The target was the protein annotated as the N-methyl-D-aspartate receptor NMDAR2C subunit from Acaryochloridaceae, or possibly one domain of it.

Target sequence: MDKQRWQTLMHDLAGQPSLDTYQQLVCAYSEPHRYYHTATHIDACLDHLDRVKVLAQAPAILEMALWFHDAVYQTQSNQNEQDSADWAVHFLQTAGVAVNVCHQVHHLIMATATHTTHDHPDTALMVDIDLAILGQNTQTFADFETQIRQEYAWVPITEYCQQRSQILETFAQRPHLYQTAYFQERYEAMARSNLQTAIRCLQAGILTNNGDNK

Starting minibinder: MSQITEEQKKELVEKLGKETGVKDYVEILLDEYRDNPPDEKLINKVYKLGKEFKKEVKDILGKRI

Structure prediction before any mutation:
């Protein structure tokens, strides 16, 4: 999360720069309960945005949405995306950013709540960028699964395996994991392989743990 | 009914953290008190709380990739 990148982004959006908000975001992504949803995740998202920037209709709006999309992350809340989007809008309004831009940022953040199909090009890019982790190499994906388990350590292992495998199966059943041709061509095959491996491991964990095992 | 100690509470929470589902929580409870099983009222309360917990976990994790 580069400070100069934040300053450039604020100028591109015609907003007053805020070092206080930048620092608050850095602190949020450094919270001790975060294992995956850290500054590393945000930097990976911004790296993907840079690769697809020419495909974006409003790359600065996308970037602002990416900076904020996990800014509120409490593992026992189902309001994280809403609370993150509300923080982004409140900040952007205070910074003097146009109302239509604030609404577009809000919409992009809310799209990460379900990762569903969208007909708007920038919403499709937002969702694909957030799901890019699924299509990474096997070690990076295994690390991601471990980090998510660590964030949800408060969930009993058998219940975690049951719920985690169900959501991964939902994604694996989609005709396409990714909405855009760029991500389909680069990540679809690896992501499907990664998901199948994780589902098998999680299902084995359910069978292994039903008898008082870890 | 006697109050459970903080150490007993910690052990029970650890066991429940390793097992899931409403049936699993009742099974843990029955195994822990095999020679002096809990009454039906406590079993029913644990069953209801386990169902509520499982629903909350599903509502949270069912949308989280």
């Amino acid at each position: 999360m580069d400070k100069q990148r934040w300053q450039t982004l604020m100028h591109d959006l015609a907003g007053q720069p805020s070092l206080d908000t930048y620092q608050q975001l850095v602190c949020a992504y450094s919270e001790p309960h975060r294992y995956y949803h850290t500054a590393t995740h945000i930097d990976a998202c911004l790296d993907h945005l840079d690769r697809v920037k020419v495909l974006a209709q409003a790359p600065a709006i996308l970037e602002m949405a990416l900076w904020f999309h996990d800014a509120v992350y409490q593992t026992q809340s189902n309001q994280n995306e809403q609370d993150s989007a509300d923080w982004a809008v409140h900040f952007l309004q205070t910074a003097g950013v146009a109302v239509n831009v604030c609404h577009q940022v809000h919409h992009l953040i809310m799209a990460t709540a379900t990762h569903t199909t969208h007909d708007h090009p920038d919403t499709a890019l937002m969702v694909d960028i957030d799901l890019a982790i699924l299509g990474q190499n096997t070690q990076t994906f295994a690390d991601f699964e471990t980090q998510i388990r660590q964030e949800y350590a408060w969930v009993p292992i058998t219940e975690y395996c049951q719920q985690r495998s169900q959501i991964l199966e939902t994604f694996a059943q989609r005709p396409h994991l990714y909405q855009t041709a760029y991500f389909q061509e680069r990540y679809e095959a690896m992501a499907r392989s990664n998901l199948q491996t994780a589902i098998r491991c999680l299902q084995a964990g359910i069978l292994t743990n039903n008898g008082d095992n870890k | 009914m006697s109050q459970i100690t903080e150490e007993q509470k910690k052990e029970l929470v650890e066991k429940l953290g390793k097992e899931t589902g409403v049936k699993d929580y009742v099974e843990i409870l029955l195994d822990e008190y095999r020679d002096n099983p809990p009454d039906e009222k406590l079993i029913n309360k644990v069953y209801k709380l386990g169902k509520e917990f499982k629903k909350e976990v599903k509502d949270i994790l069912g949308k989280r990739i």

All structures and binding outcomes described here came from a computational model that judged predicted interfaces; none was measured.

## Step 1: V57I and K58T

With V57I and K58T, both in helix 3, the binder was predicted to bind worse than the starting design, which remained the template for further changes. Val57 had rested against the target's Trp154, Val155 and Glu159, and Lys58 against its Gln163. The variant could not be placed reliably on the target, so its new contacts were unknown, and neither change could be singled out.

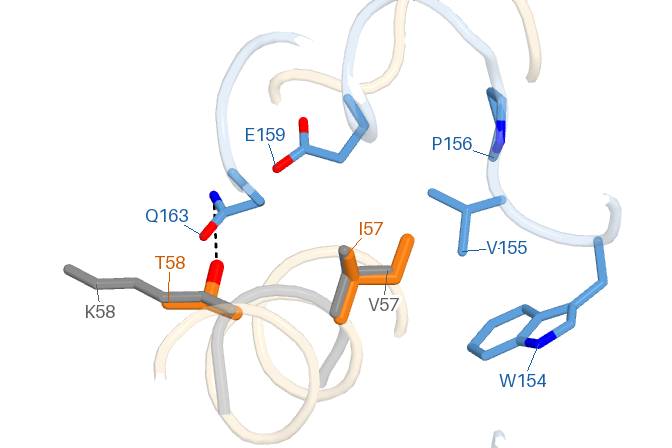
V57I and K58T beside the target's Trp154, Val155, Pro156, Glu159 and Gln163, with old side chains in gray, new ones in orange and target residues in blue. Each close-up shows one of several predicted models, with close polar atoms joined by dashes; the text counts only contacts that most of the models share.

## Step 2: K58T

K58T alone came out behind in the prediction and was dropped. Again the model found no dependable binding position. Threonine is shorter than lysine and less suited to a helix, so it may have weakened the contact with the target's Gln163. This change could have accounted for the loss in step 1, leaving the effect of V57I open.

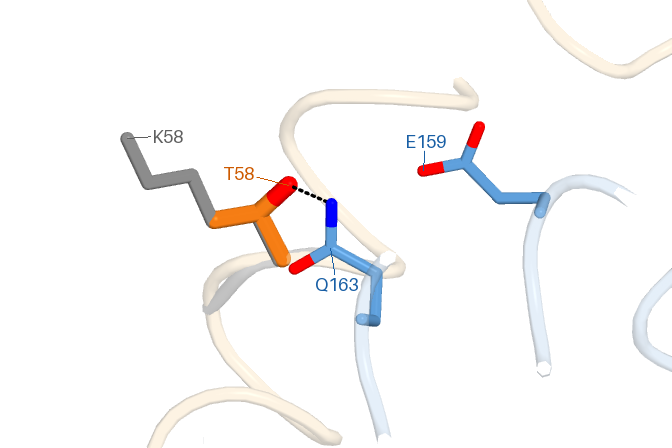
K58T with the target's Glu159 and Gln163.

## Step 3: K54E and G62N

The helix 3 changes K54E and G62N were together expected to hurt binding, and the template stood. Lys54 had lain against the target's Glu159, while Gly62 had grazed its Ile167. A glutamate beside Glu159 might have been repelled, but with an uncertain complex and two simultaneous changes, that remained a conjecture.

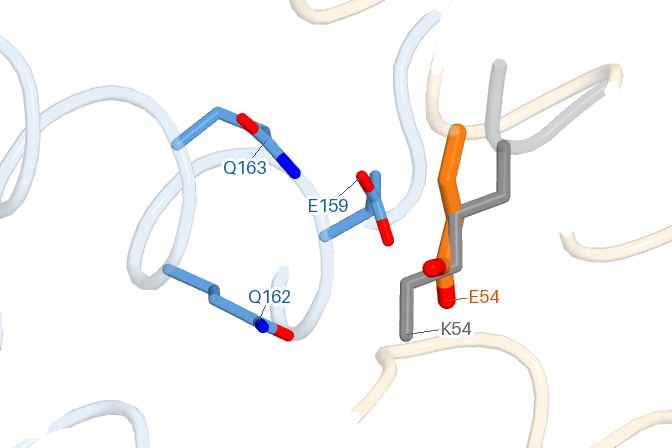
K54E near the target's Glu159, Gln162 and Gln163.

## Step 4: L49E and E56K

Combining L49E and E56K in helix 3 put the design far ahead in the prediction, and it became the template. Position 49 made no lasting target contact as either residue. Glu56 had made none either, but Lys56 hydrogen-bonded to the target's Gln76 and lay against both Gln76 and Trp154. Lysine suits such a site, offering a hydrocarbon stem to an aromatic ring and an amino group to an amide.

Contact with the target's Glu159 also passed from the binder's Lys54 and Val57 to its Val22 and Lys23 backbone, while its Asp24 met the target's Pro156. E56K offered the more direct explanation, but L49E could have contributed indirectly, and neither was tried alone.

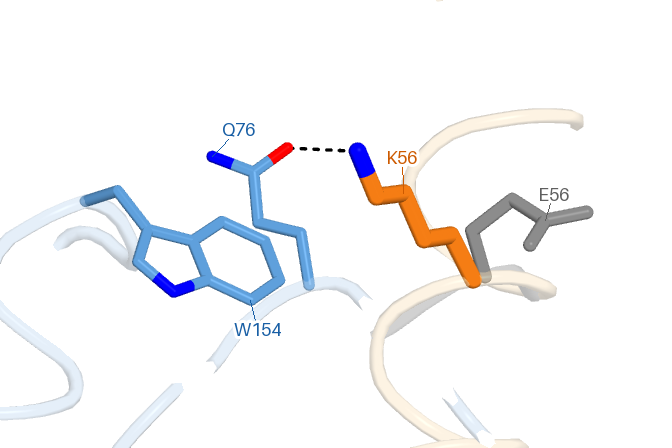
E56K with the target's Gln76 and Trp154.

## Step 5: L61I and R64H

A variant carrying L61I in helix 3 and R64H in the terminal loop was inferior by the score and was set aside. Ile61 kept the leucine's target partners, Tyr152, Val155, Tyr160 and Gln163. Arg64 had hydrogen-bonded to the target's Tyr152 and Ser77 backbone and, through its own backbone, to the target's Arg164. His64 only brushed the surface, which suggested that histidine's shorter reach was the larger problem, although the changes were not separated.

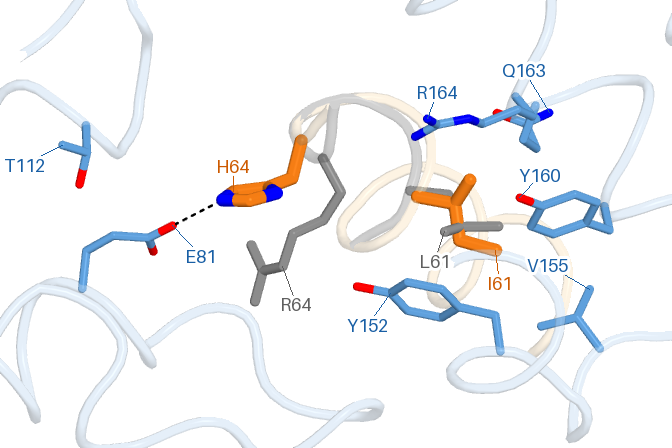
R64H and L61I among the target's Glu81, Thr112, Tyr152, Val155, Tyr160, Gln163 and Arg164.

## Step 6: K56F and K58A

K56F with K58A left predicted binding about level, and the template was retained. Phe56 lost the lysine's hydrogen bond to the target's Gln76 but still covered Gln76 and Trp154. Ala58, like the lysine before it, scarcely reached the target's Gln163. Unless the changes offset each other, surface coverage seemed to matter more at position 56 than charge or hydrogen bonding.

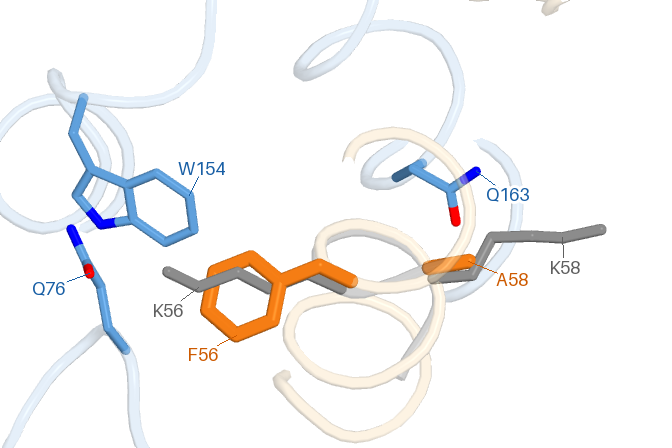
K56F and K58A beside the target's Gln76, Trp154 and Gln163.

## Step 7: K58T

Tried on the current template, K58T made little difference to the prediction and was not adopted. Thr58 turned a glancing contact with the target's Gln163 into a hydrogen bond, but an exposed bond often merely replaces one to water. The contrast with step 2 suggested that position 58 mattered less once the interface had shifted.

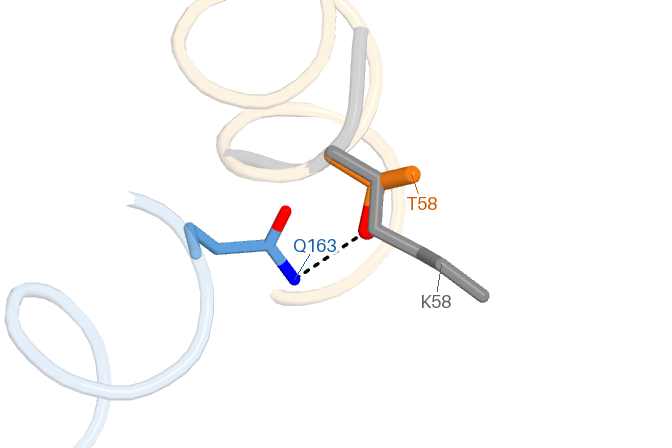
K58T next to the target's Gln163.

## Step 8: L61M

The L61M variant was predicted to bind about as well as the template, which stayed in place. Met61 retained the leucine's contacts and also reached the target's Arg164, while the binder's Arg64 lost its hydrogen bonds to the target's Tyr152 and Arg164. The site apparently accepted a flexible hydrophobic side chain, with gains and losses perhaps cancelling.

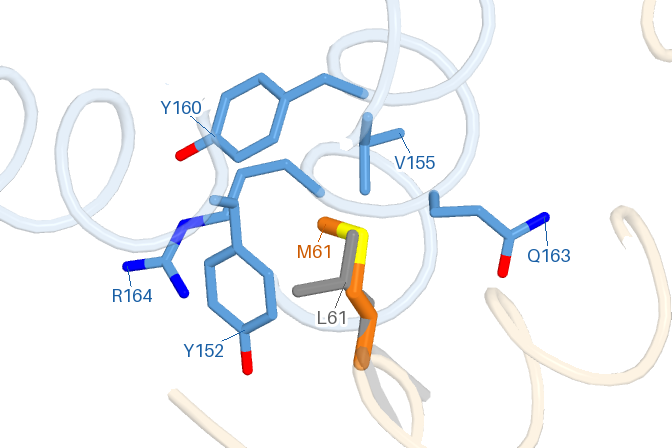
L61M among the target's Tyr152, Val155, Tyr160, Gln163 and Arg164.

## Step 9: F53Y

F53Y, in helix 3, came out far behind in the prediction and was rejected. Like phenylalanine, Tyr53 sat against the target's Trp154 and Pro156, and it added a hydrogen bond to the Trp154 backbone. The binder's Ile28, however, lost contact with Pro156. The hydroxyl may have been costly to bury or may have crowded this nonpolar cluster, though the contacts hardly explained so large a loss.

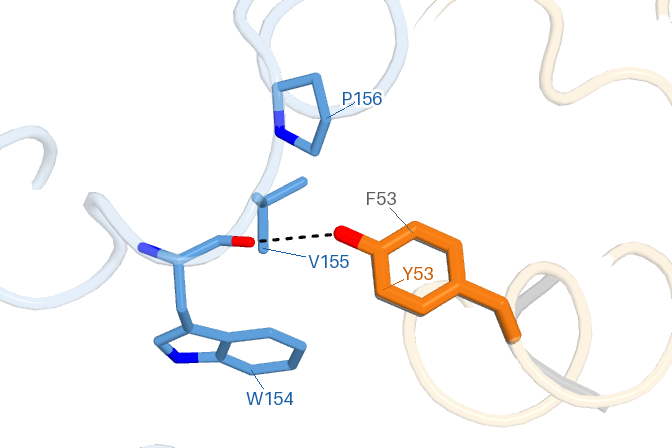
F53Y with the target's Trp154, Val155 and Pro156.

## Step 10: K58L and R64M

Together, K58L and R64M were expected to hurt binding, and neither was kept. Leu58 made fuller contact with the target's Gln163. Met64 settled against the target's Ile148 and Tyr152 but made none of the arginine's hydrogen bonds, and the binder's Ile65 parted from the target's Leu168. As in step 5, removing the long, polar arginine was a plausible but unisolated cause.

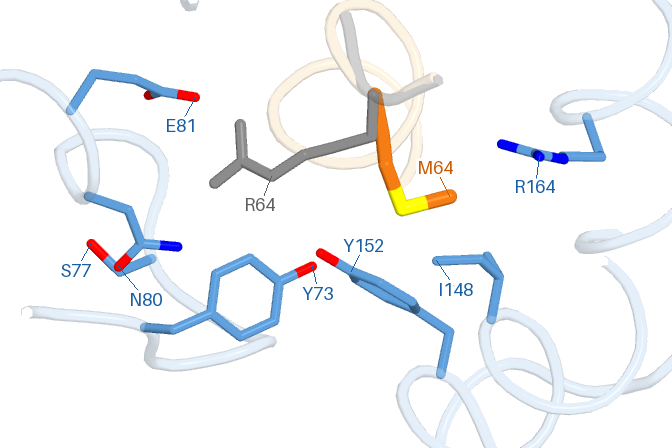
R64M amid the target's Tyr73, Ser77, Asn80, Glu81, Ile148, Tyr152 and Arg164.

## Step 11: Y25F and I60E

Pairing Y25F in helix 2 with I60E in helix 3 gave a design predicted to bind far worse, so the template stood. Phe25 traded the tyrosine's contact with the target's Pro156 for a backbone hydrogen bond to its Glu159. Ile60 had nestled among the target's Gln76, Tyr152 and Trp154. Glu60 formed hydrogen bonds to the target's Ser77 and Asn78 backbone and, through its own backbone, to Tyr152, which lost its bond to the binder's Arg64. The new bonds may not have repaid the cost of stripping water from a carboxylate.

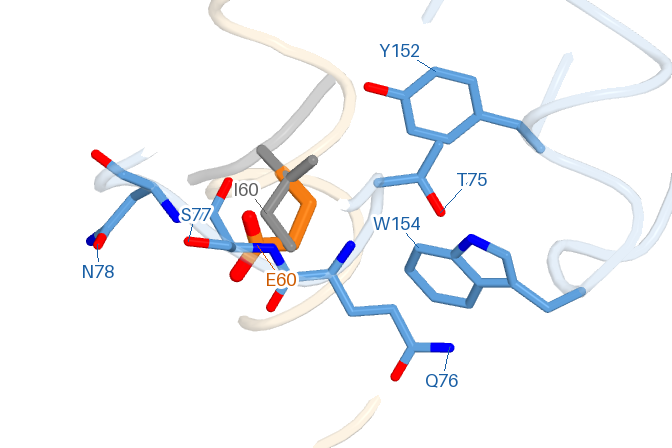
I60E with the target's Thr75, Gln76, Ser77, Asn78, Tyr152 and Trp154.

## Step 12: Y25F

On its own, Y25F was roughly neutral by the score and was not carried forward. Phe25 only skimmed the target's Pro156 and Glu159, so the tyrosine's hydroxyl and firmer contact with Pro156 appeared dispensable. This pointed to I60E as the main source of the large loss in step 11.

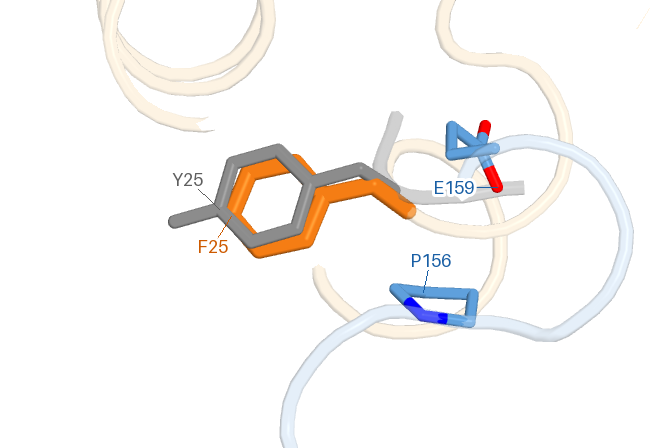
Y25F near the target's Pro156 and Glu159.

## Step 13: V22I

V22I, in the loop before helix 2, fell behind the template in the prediction and was discarded. Ile22 still leaned on the target's Glu159, but the backbones of the binder's Lys23 and Asp24 lost their hydrogen bonds to that residue. The extra methyl group may have nudged the carboxylate away from the start of helix 2, where free backbone amides are natural partners for an acid.

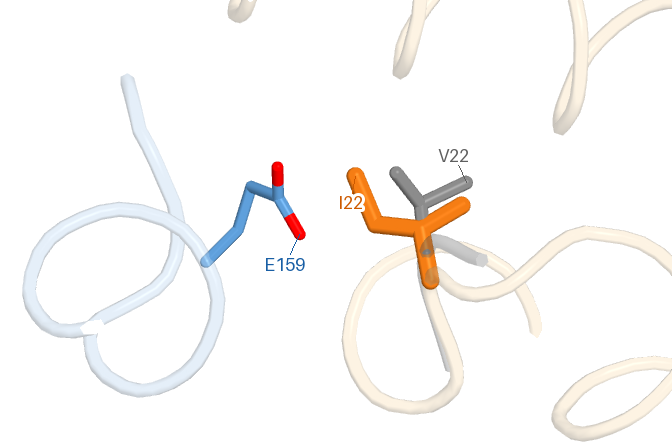
V22I beside the target's Glu159.

## Step 14: D24P and K63V

With D24P in helix 2 and K63V in helix 3, the design was far inferior by the score and was dropped. Asp24 had hydrogen-bonded to the side chain and backbone of the target's Thr158 and, through its own backbone, to the target's Glu159. Pro24, lacking both a carboxylate and an amide hydrogen, kept only the contact with the target's Pro156, and the binder's Lys23 also lost its bond to Glu159. Position 63 was peripheral as either residue, making proline the likelier cause, though it was not tested alone.

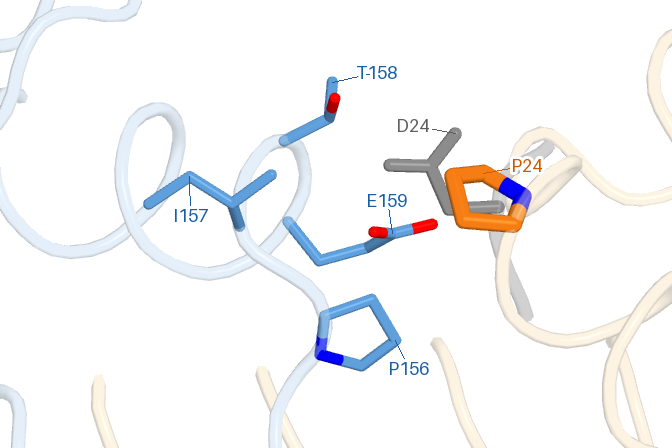
D24P with the target's Pro156, Ile157, Thr158 and Glu159.

## Step 15: G62E

G62E, near the end of helix 3, was expected to hurt binding, so glycine stayed. Gly62 had lightly touched the target's Gln163 and Ile167. Glu62 grazed only Ile167, and the binder's Leu61 lost contact with the target's Tyr160. Glycine may have allowed a close approach or a favorable backbone turn, a reading also compatible with step 3, which included G62N.

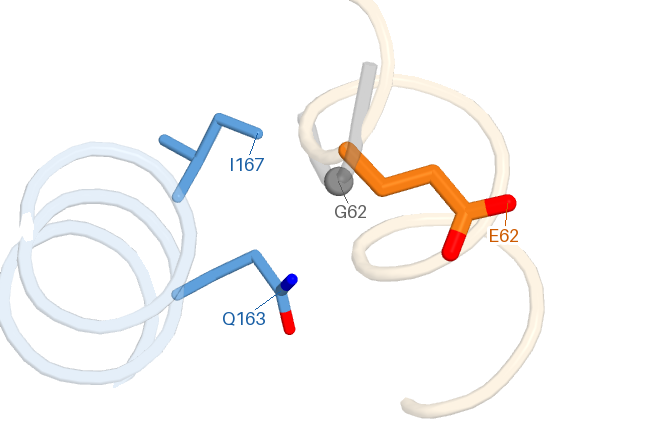
G62E near the target's Gln163 and Ile167.

## Step 16: K54I

The K54I variant was predicted to bind worse, and the template was unchanged. Lys54 had made only marginal contact with the target's Gln162 and Gln163, and Ile54 was equally marginal at Gln163. The contacts did not explain the result, although a branched hydrophobic residue may have been ill suited to this helical position at the rim.

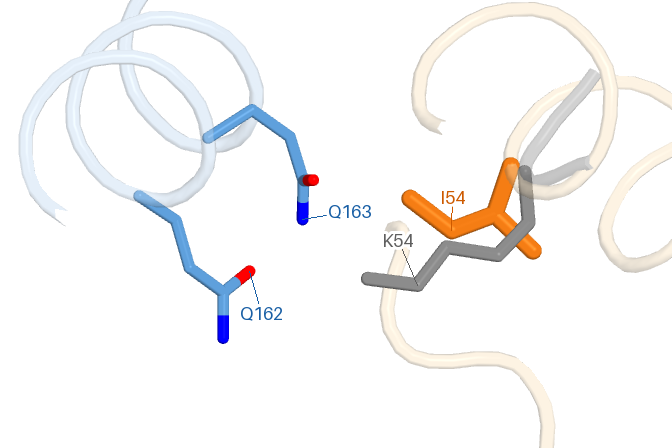
K54I beside the target's Gln162 and Gln163.

## Step 17: V57I

V57I alone came out ahead in the prediction and became the template. Ile57 preserved the valine's contacts with the target's Trp154, Val155 and Gln163 and extended to its Glu159. Elsewhere, the binder's Asp59 gained a hydrogen bond to the target's Asn78, Arg64 met the target's Tyr73, and Leu61 left the target's Tyr160. The added methyl group probably filled spare room. In step 1, any such benefit may have been masked by K58T or absent from the earlier interface.

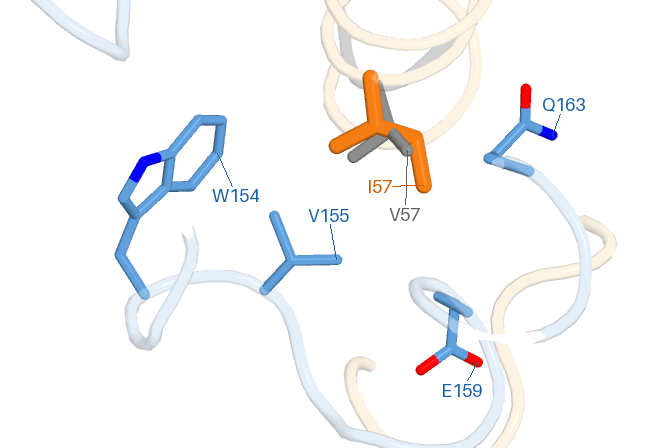
V57I with the target's Trp154, Val155, Glu159 and Gln163.

## The final design

The best design was that of step 17. It carried L49E, E56K and V57I, had a confidently modelled interface, and was predicted to bind far better than the starting design.

Final sequence: MSQITEEQKKELVEKLGKETGVKDYVEILLDEYRDNPPDEKLINKVYKEGKEFKKKIKDILGKRI

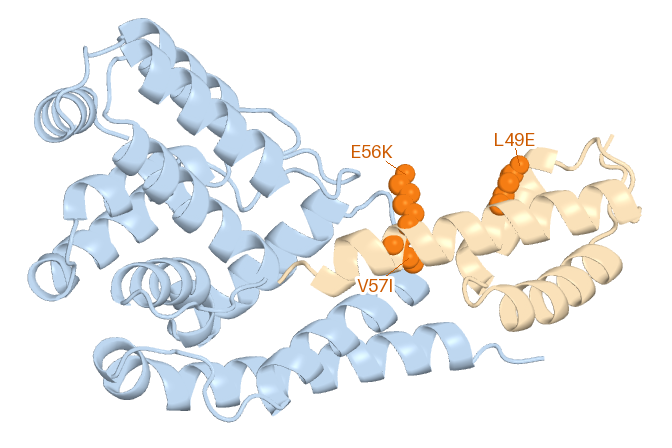
The whole final complex, with the target in pale blue, the binder in pale orange and side chains that differ from the start as orange spheres.

## What the target wanted from a binder

The predictions favored a nonpolar face on helix 3 against the target's Tyr152, Trp154, Val155 and Pro156: phenylalanine at binder position 53, isoleucine at 57 and 60, and leucine or methionine at 61. At position 56, lysine or apparently phenylalanine served to cover the target's Gln76 and Trp154. At the binder's tail, designs that kept the long, hydrogen-bonding Arg64 fared better, while Ile65, never varied, met the target's Leu134, Leu168 and Phe171.

Around the start of helix 2, the predictions favored a compact Val22, an Asp24 able to bond to the target's Thr158, and backbone amides left available to its Glu159. Binder positions 25 and, after step 4, 58 tolerated some change.

The changes to avoid, by these predictions, were above all a hydroxyl on Phe53 and probably an acid at 60 or proline at 24, followed by extra bulk at 22 and replacement of Lys54, Gly62 or, probably, Arg64. Added hydrogen bonds did not make up for polar groups placed on the nonpolar face.